# Mutating a helical minibinder against a Sphingomonas PilZ domain protein

The binder covered a surface of the Sphingomonas PilZ domain-containing protein formed by an extended N-terminal loop, a short arginine-bearing loop and a helix near the C-terminus. All structures and outcomes here were computed, and none was measured experimentally.

Target sequence: MSVRFQEPRLATELPAAMILDEGAPIEAALVNFSRHGFRLHVEGRYQAGETFRLEVAGWPRLVGRVIWSDKGRIGCLFDEPPSGKVFTAMCASATGFDRAAF

Starting binder: SRKKTKKLIKKLLKIIKKIAKQEGLPPEKVDKIAEKVEKEMLKIVEVKDPKKWKEKAKKAFEKLAEKFGLEELLEFAYLVATGILDEIAEE

Folding the sequences together gives this model.
């Protein structure tokens, strides 16, 4: 046995906004996502369990929950995983965004 | 419907081809990968229980990743395929 997909994620680098409650959008970068979760690069510290709206141009509004926060990075879950149709659109919109090493 | 299933599989193939071309793969290799993915997807959706589709897709795409030496590309393809399979199952 050889190739096994452990936790598939799409590596990306998309501008994003993190919106807490009714606060102003906080500038962030979406750096990967999967069917269930995502990672942001964003300044500040956030408590595990905090929910927020994730905004990416061309995506519907999504709700995330902070799982961990460390040195300008947060690991998050989608509050409700995107449907197949939404997820396919997210993948299509993320194609062609190139990280230098990718 | 069969028409919508084929349309959704075509959508998957377009996304895969776009990424493969952007990664610099030669056109004949891109076409071969797309052909193999299409064949696997058509086989998978013939399975009567849609709850089995994602596991069968995972195994098929892992095998393709091994065959072509393109683990990252075929893992991405599998990820997109899970969305496509969910769309097909909702018809």
């Amino acid at each position: 046995m050889s190739v096994r997909f452990q936790e598939p994620r799409l590596a990306t680098e998309l501008p994003a906004a993190m919106i807490l409650d009714e606060g102003a959008p906080i500038e962030a970068a979406l750096v990967n996502f999967s069917r269930h979760g995502f990672r942001l690069h964003v300044e500040g510290r956030y408590q595990a369990g905090e929910t927020f709206r994730l905004e990416v141009a061309g995506w519907p509004r999504l709700v995330g929950r902070v799982i961990w926060s460390d040195k300008g990075r947060i690991g998050c879950l989608f509050d409700e995983p995107p449907s197949g149709k939404v997820f396919t659109a997210m993948c299509a919109s993320a194609t062609g965004f190139d990280r230098a090493a990718f | 419907s069969r028409k919508k299933t084929k349309k959704l599989i075509k959508k998957l193939l377009k996304i895969i081809k776009k990424i493969a071309k952007q990664e610099g793969l030669p056109p004949e290799k891109v076409d071969k990968i797309a052909e193999k993915v299409e064949k696997e997807m058509l086989k998978i959706v013939e399975v009567k229980d849609p709850k089995k589709w994602k596991e069968k897709a995972k195994k098929a795409f892992e095998k393709l990743a091994e065959k072509f030496g393109l683990e990252e590309l075929l893992e991405f393809a599998y990820l997109v395929a899970t969305g496509i399979l969910d769309e097909i199952a909702e018809e």

Binder helix 3 lay along target Val3 to Phe5, and helix 1 met the target helix from Thr88 to Thr95. Helix 4 spanned both regions and reached target Arg35. Each variant was compared with the baseline, the best design up to that point.

## I19E

Binder Ile19, in helix 1, rested against target Thr95. Its mutation to glutamate was predicted to be neutral and was not kept. Glu19 still reached Thr95, suggesting that its methylene groups could stand in for isoleucine.

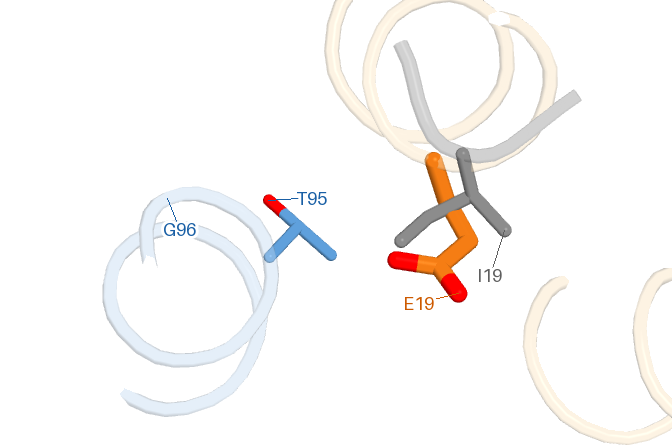
I19E beside target Thr95 and Gly96, with the old side chain in gray, the new one in orange and target residues in blue. Here and below, any dashes link polar atoms that lie close in one sampled model; the discussion ignores those that don't recur across predictions.

## E75R and I84R

Two helix 4 residues became arginine: Glu75, which touched target Phe5 and Pro8, and Ile84, which touched target Thr88. The variant underperformed badly in silico and was dropped. It could not be placed reliably on the target. Long, cationic side chains may have fitted poorly at either site.

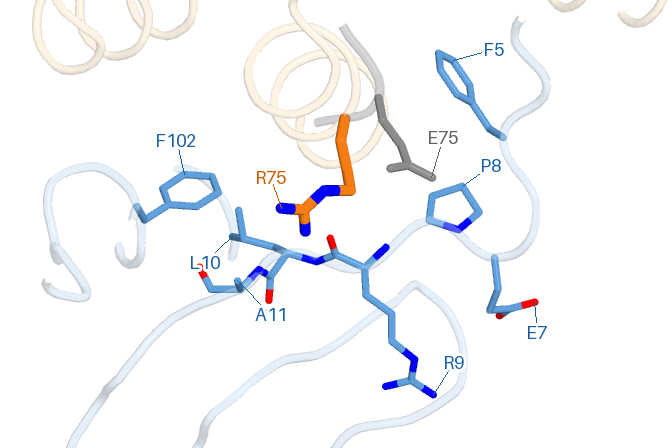
E75R laid onto the earlier design's pose, near target Phe5, Pro8 and Arg9.

## E75Y and I84Y

Tyrosine replaced the same binder pair, Glu75 against target Phe5 and Pro8 and Ile84 against target Thr88. This was predicted to be strongly deleterious, and the starting design remained the baseline. No dependable binding mode emerged. Added bulk was a possible cause, but the two mutations could not be separated.

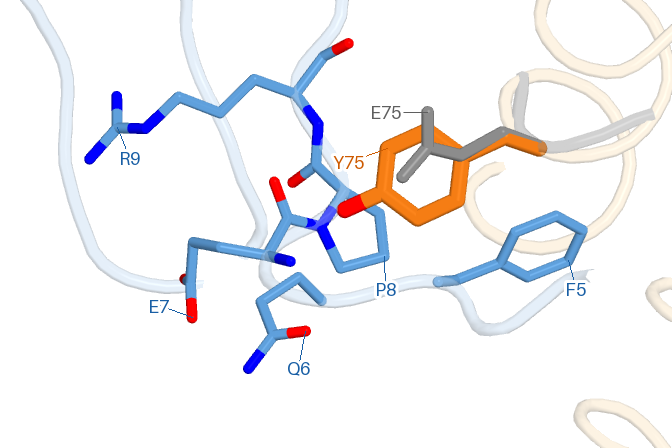
E75Y superimposed on the earlier design's pose, alongside target Phe5 to Arg9.

## F61L

Binder Phe61, in helix 3, leaned on target Phe5 and was reduced to leucine. The variant outperformed the starting design in silico and became the baseline.

Leu61 still touched Phe5. Elsewhere, binder Lys18 gained a hydrogen bond to the backbone of target Ala92, and binder Ile19 reached target Ala94 and Gly96, while binder Ile15 lost Ala92. The smaller hydrophobic side chain may have let the helices settle differently against the target.

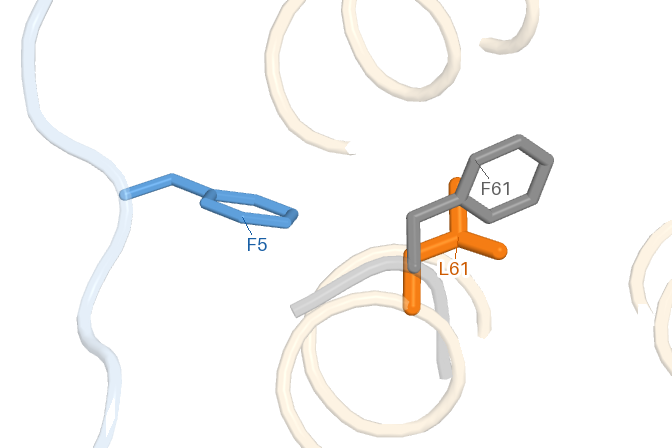
F61L next to target Phe5.

## D86Q

Binder Asp86, in helix 4, formed a salt bridge with target Arg35. Glutamine here was predicted to impair binding severely, so aspartate stayed. Gln86 hydrogen-bonded to Arg35 and touched target Gly84, whose backbone lost a hydrogen bond with binder Glu90. A neutral amide was probably a poor substitute for the charge pairing.

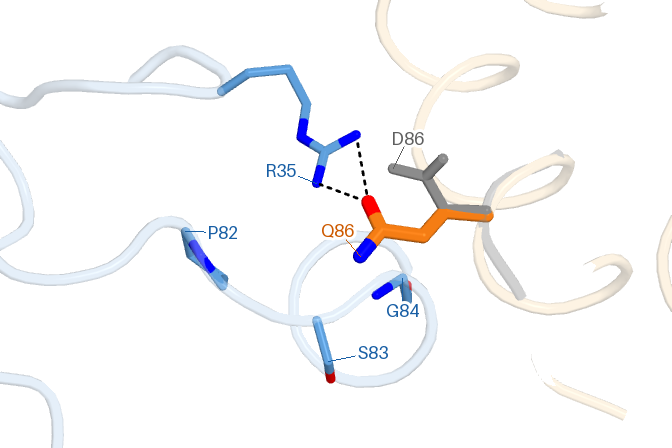
D86Q with target Arg35 and Pro82 to Gly84.

## V80F

Phenylalanine replaced binder Val80, which sat in helix 4 against target Cys91. The variant fell far below the baseline in silico and was discarded. Its placement was uncertain, but a plausible explanation was that the ring overfilled a space suited to valine.

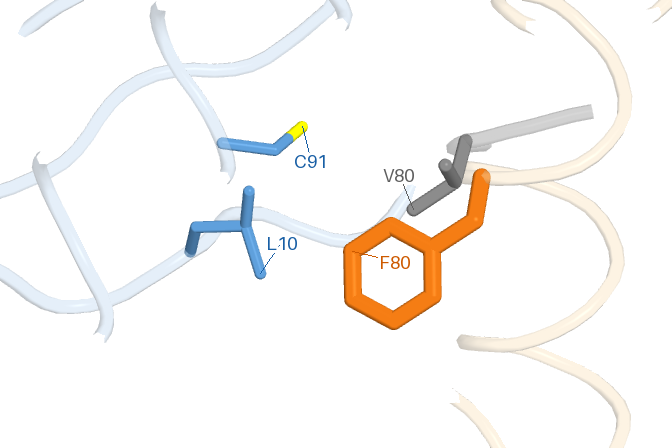
V80F near target Leu10 and Cys91.

## A65K

Binder Ala65, a helix 3 residue touching target Val3, became lysine. The predicted effect was neutral, and alanine was retained. Lys65 found no lasting partner, and binder Leu61 and Glu62 lost contacts with the target's N-terminal loop. That end of the interface appeared to tolerate some rearrangement.

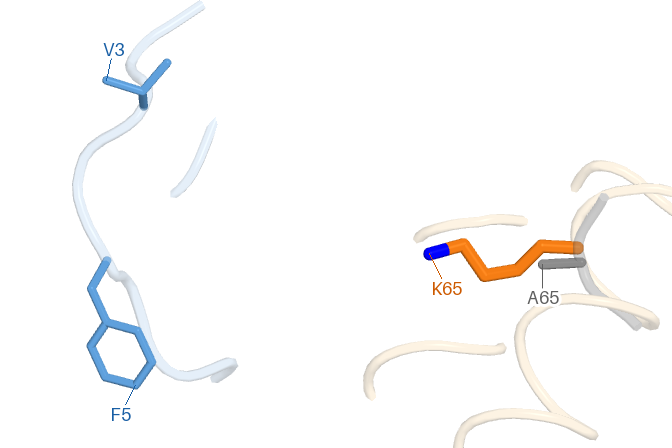
A65K beside target Val3 and Phe5.

## K58R

In the baseline, Lys58 of binder helix 3 only grazed target Phe5. An arginine variant performed about equally in silico and was not adopted. Arg58 lay against Phe5 but also approached target Arg4, so charge repulsion may have offset the closer packing.

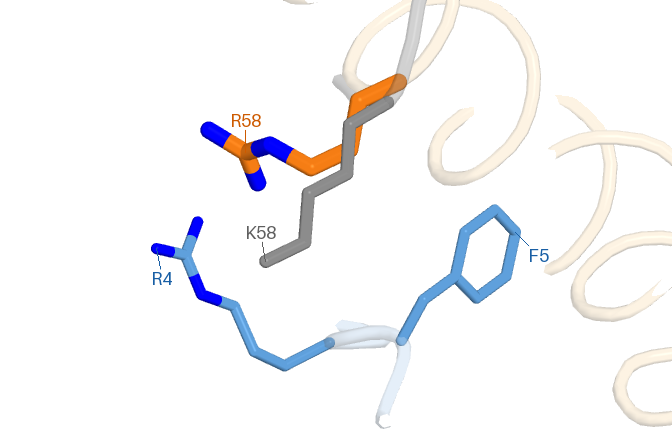
K58R with target Arg4 and Phe5.

## F76Q and Y78M

In binder helix 4, Phe76 contacted target Leu10 and Phe97, while Tyr78 contacted target Phe5. Changing them to glutamine and methionine, respectively, was predicted to be highly deleterious, and the pair was rejected. The modelled complex was too uncertain to interpret, and this variant alone could not show which mutation was responsible.

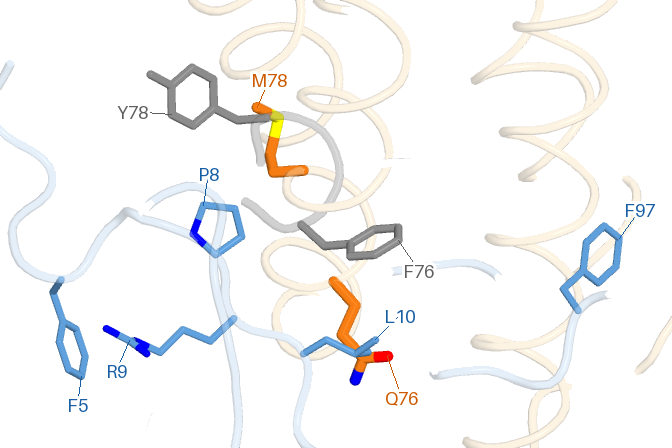
F76Q and Y78M among target Phe5, Pro8, Leu10 and Phe97.

## L79K

Binder Leu79, in helix 4, nestled among target Pro8, Leu10, Arg35 and Phe87. The lysine variant greatly underperformed in silico, leaving the baseline unchanged. No reliable complex was obtained. Burying a positive charge in a largely nonpolar pocket beside Arg35 was the likely problem.

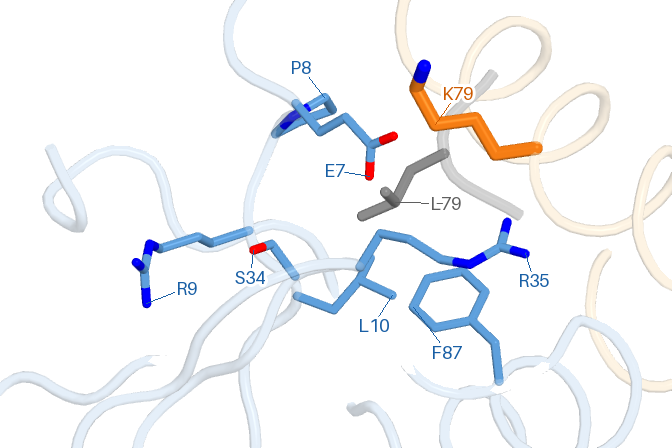
L79K amid target Pro8, Leu10, Arg35 and Phe87.

## E90L

Near the end of binder helix 4, Glu90 hydrogen-bonded to the backbone of target Gly84. Leucine was predicted to impair binding sharply and was not kept.

Leu90 made no persistent contact, and the binder shifted, with helix 1 losing contacts to target Ala92, Ala94 and Gly96. The carboxylate may have steadied the complex at the start of the target helix, where exposed backbone amides generally favor negative charge.

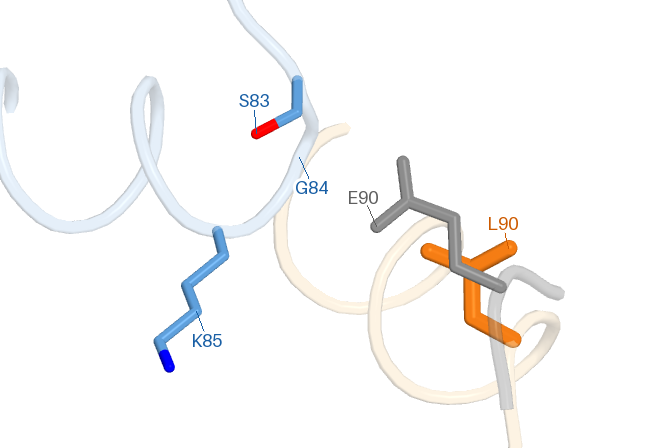
E90L near target Ser83, Gly84 and Lys85.

## Q22K and I84V

Binder Gln22, in helix 1 against target Thr95, became lysine, and binder Ile84, against target Thr88, became valine. Together they were predicted to improve binding, and both entered the baseline.

Lys22 still touched Thr95, while Val84 formed a backbone hydrogen bond to Thr88. Binder Ile15 also regained target Ala92. The smaller valine may have let helix 4 approach more closely, although neither mutation was tested alone.

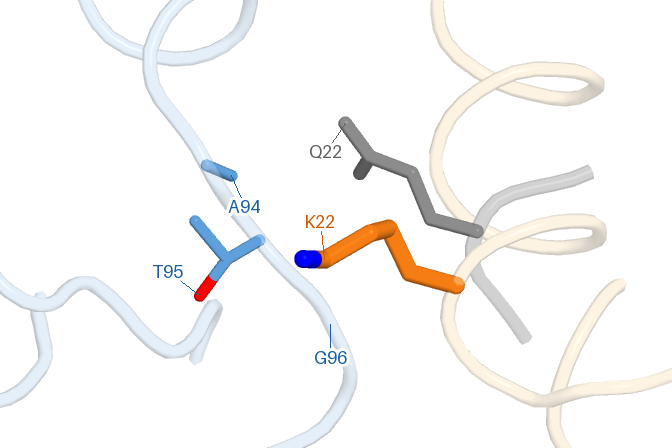
Q22K alongside target Ala94, Thr95 and Gly96.

## F76Q

Binder Phe76, now touching target Pro8, Arg9, Leu10 and Phe97, was changed to glutamine on its own. This variant outperformed the baseline in silico by a wide margin and replaced it.

Gln76 stayed against Leu10 and added a hydrogen bond to the backbone of target Ala11. Binder Tyr78 gained target Pro8, and binder Ile15 and Ile19 gained target Thr95. The amide probably satisfied a loop backbone group that phenylalanine could not. The earlier double mutant's poor result therefore pointed toward Y78M, though the baseline had also changed in between.

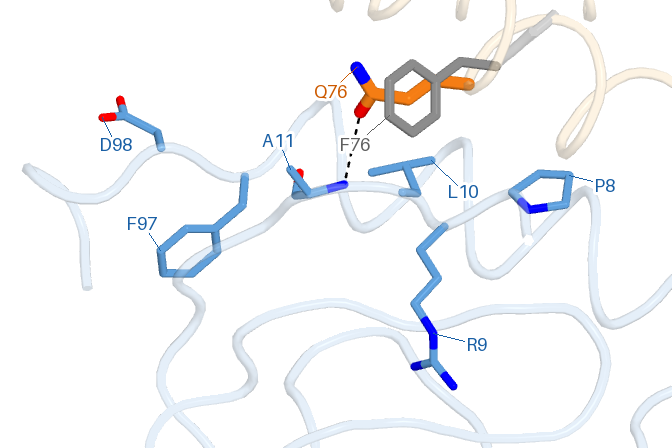
F76Q with target Pro8 to Ala11 and Phe97.

## K22R and L79F

Arginine replaced binder Lys22, by now just brushing target Ala11. Phenylalanine replaced binder Leu79, which was enclosed by target Pro8 to Leu10, Ser34, Arg35 and Phe87. The combination was predicted to be strongly deleterious and was dropped.

Arg22 lay near the like charge of target Arg99, while Phe79 reached target Phe33 and lost Arg35. Repulsion, a poorer pocket fit or both could have contributed.

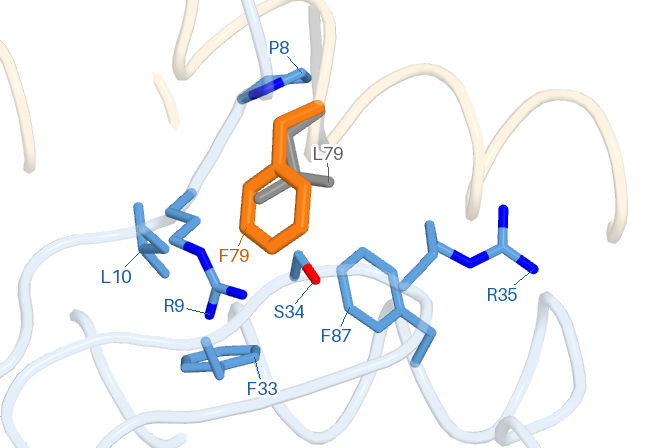
L79F among target Pro8, Leu10, Phe33, Arg35 and Phe87.

## E66D

Binder Glu66, in helix 3 against target Val3, was shortened to aspartate. Predicted binding hardly changed, and glutamate stayed. Asp66 and binder Glu71 formed salt bridges with target Arg4, but binder Glu62 lost its hydrogen bond to the target Phe5 backbone. The gains and losses may have cancelled.

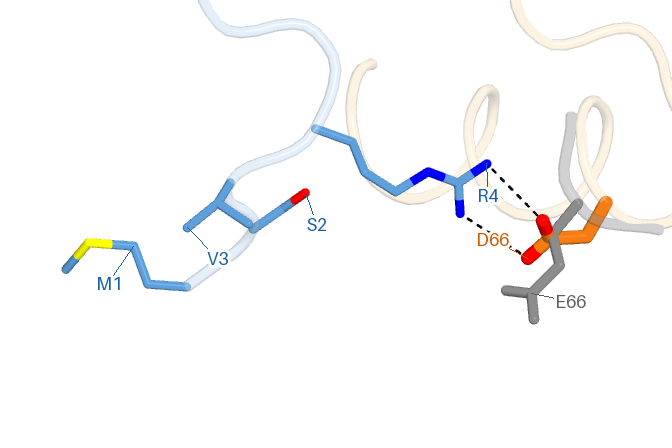
E66D beside target Met1 to Arg4.

## F68E

Binder Phe68, in helix 3, had no consistent contact with the target. Glutamate was predicted to be neutral here and was not carried forward. Glu68 likewise stayed clear of the target, which probably explained the lack of effect.

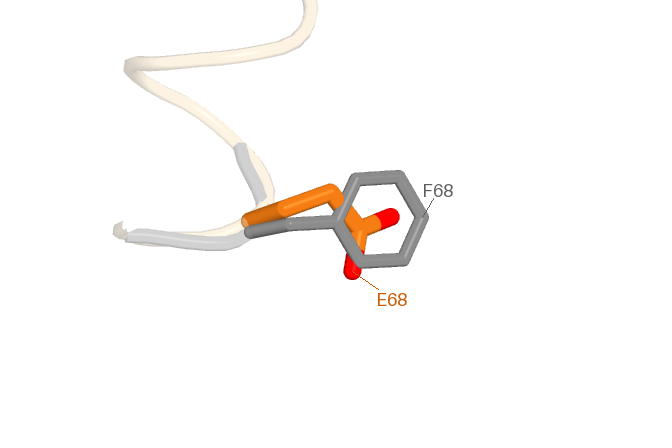
F68E, with no target residue close enough to draw.

## E75Y

Binder Glu75 touched target Phe5 and Pro8 and hydrogen-bonded to the backbone of target Gln6. With tyrosine here as the sole mutation, the variant underperformed heavily in silico and was rejected.

Tyr75 hydrogen-bonded instead to the backbones of target Glu7 and Arg9. Meanwhile, binder Glu62 lost its packing against target Val3 and Arg4 and its hydrogen bond to Phe5. The ring seemed to win its own contacts by displacing the loop from helix 3.

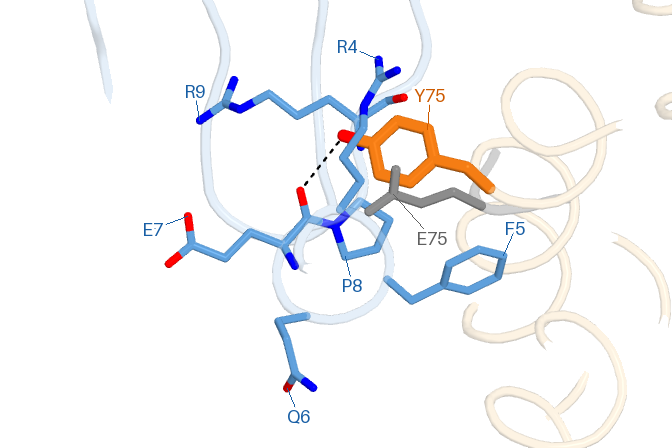
E75Y along target Arg4 to Arg9.

## I19N

Asparagine replaced binder Ile19, which rested on target Thr95. The mutation was predicted to impair binding and was not kept. Asn19 only skimmed target Leu10 and Thr95, and binder Gln76 lost its hydrogen bond to target Ala11. Since glutamate had been tolerated in the starting design, insufficient nonpolar reach was a likelier cause than polarity alone.

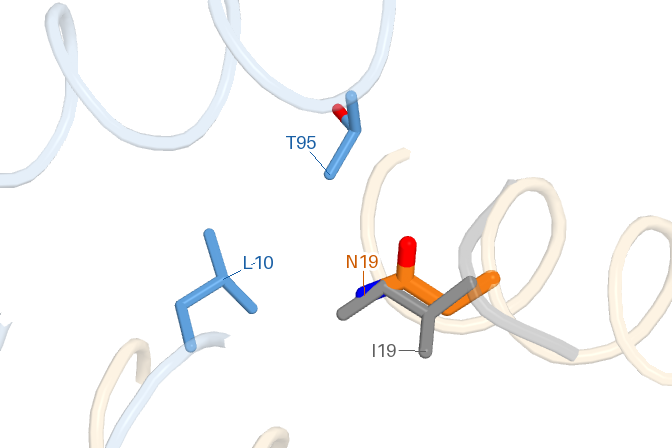
I19N near target Leu10 and Thr95.

## The final design: Q22K, F61L, F76Q and I84V

The best design carried these four mutations. It far outperformed the starting binder in silico, and its interface was predicted with confidence.

Final binder: SRKKTKKLIKKLLKIIKKIAKKEGLPPEKVDKIAEKVEKEMLKIVEVKDPKKWKEKAKKALEKLAEKFGLEELLEQAYLVATGVLDEIAEE

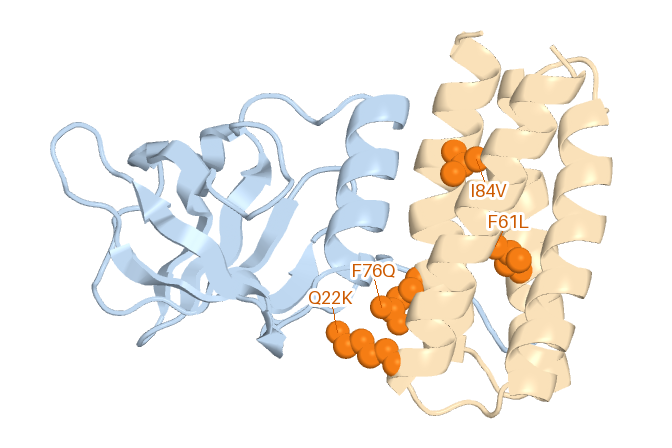
The whole final complex, with the target in pale blue, the binder in pale orange and the mutated side chains as orange spheres.

## What this target wanted from a binder

The predictions favored an interface carried by binder helix 4, with modest aliphatic side chains at its center: Leu79 in the pocket around target Leu10 and Phe87, Val80 on target Cys91, and Val84 on target Thr88. Around them, they favored specific polar pairings: binder Asp86 with target Arg35, and binder Gln76 and Glu75 with the backbones of target Ala11 and Gln6. Binder Glu90 was preferred to leucine, although its contact did not persist in the final model.

On the flanks, the favored design met target Phe5 with binder Leu61, Glu62 and Tyr78, and reached target Thr95 with binder Ile19. The substitutions tried at binder positions 58, 65, 66 and 68 made little difference.

The predictions argued against aromatic bulk at binder positions 75 and 80, positive charge at 79, loss of the acid at 86 or 90, and a short polar side chain at 19.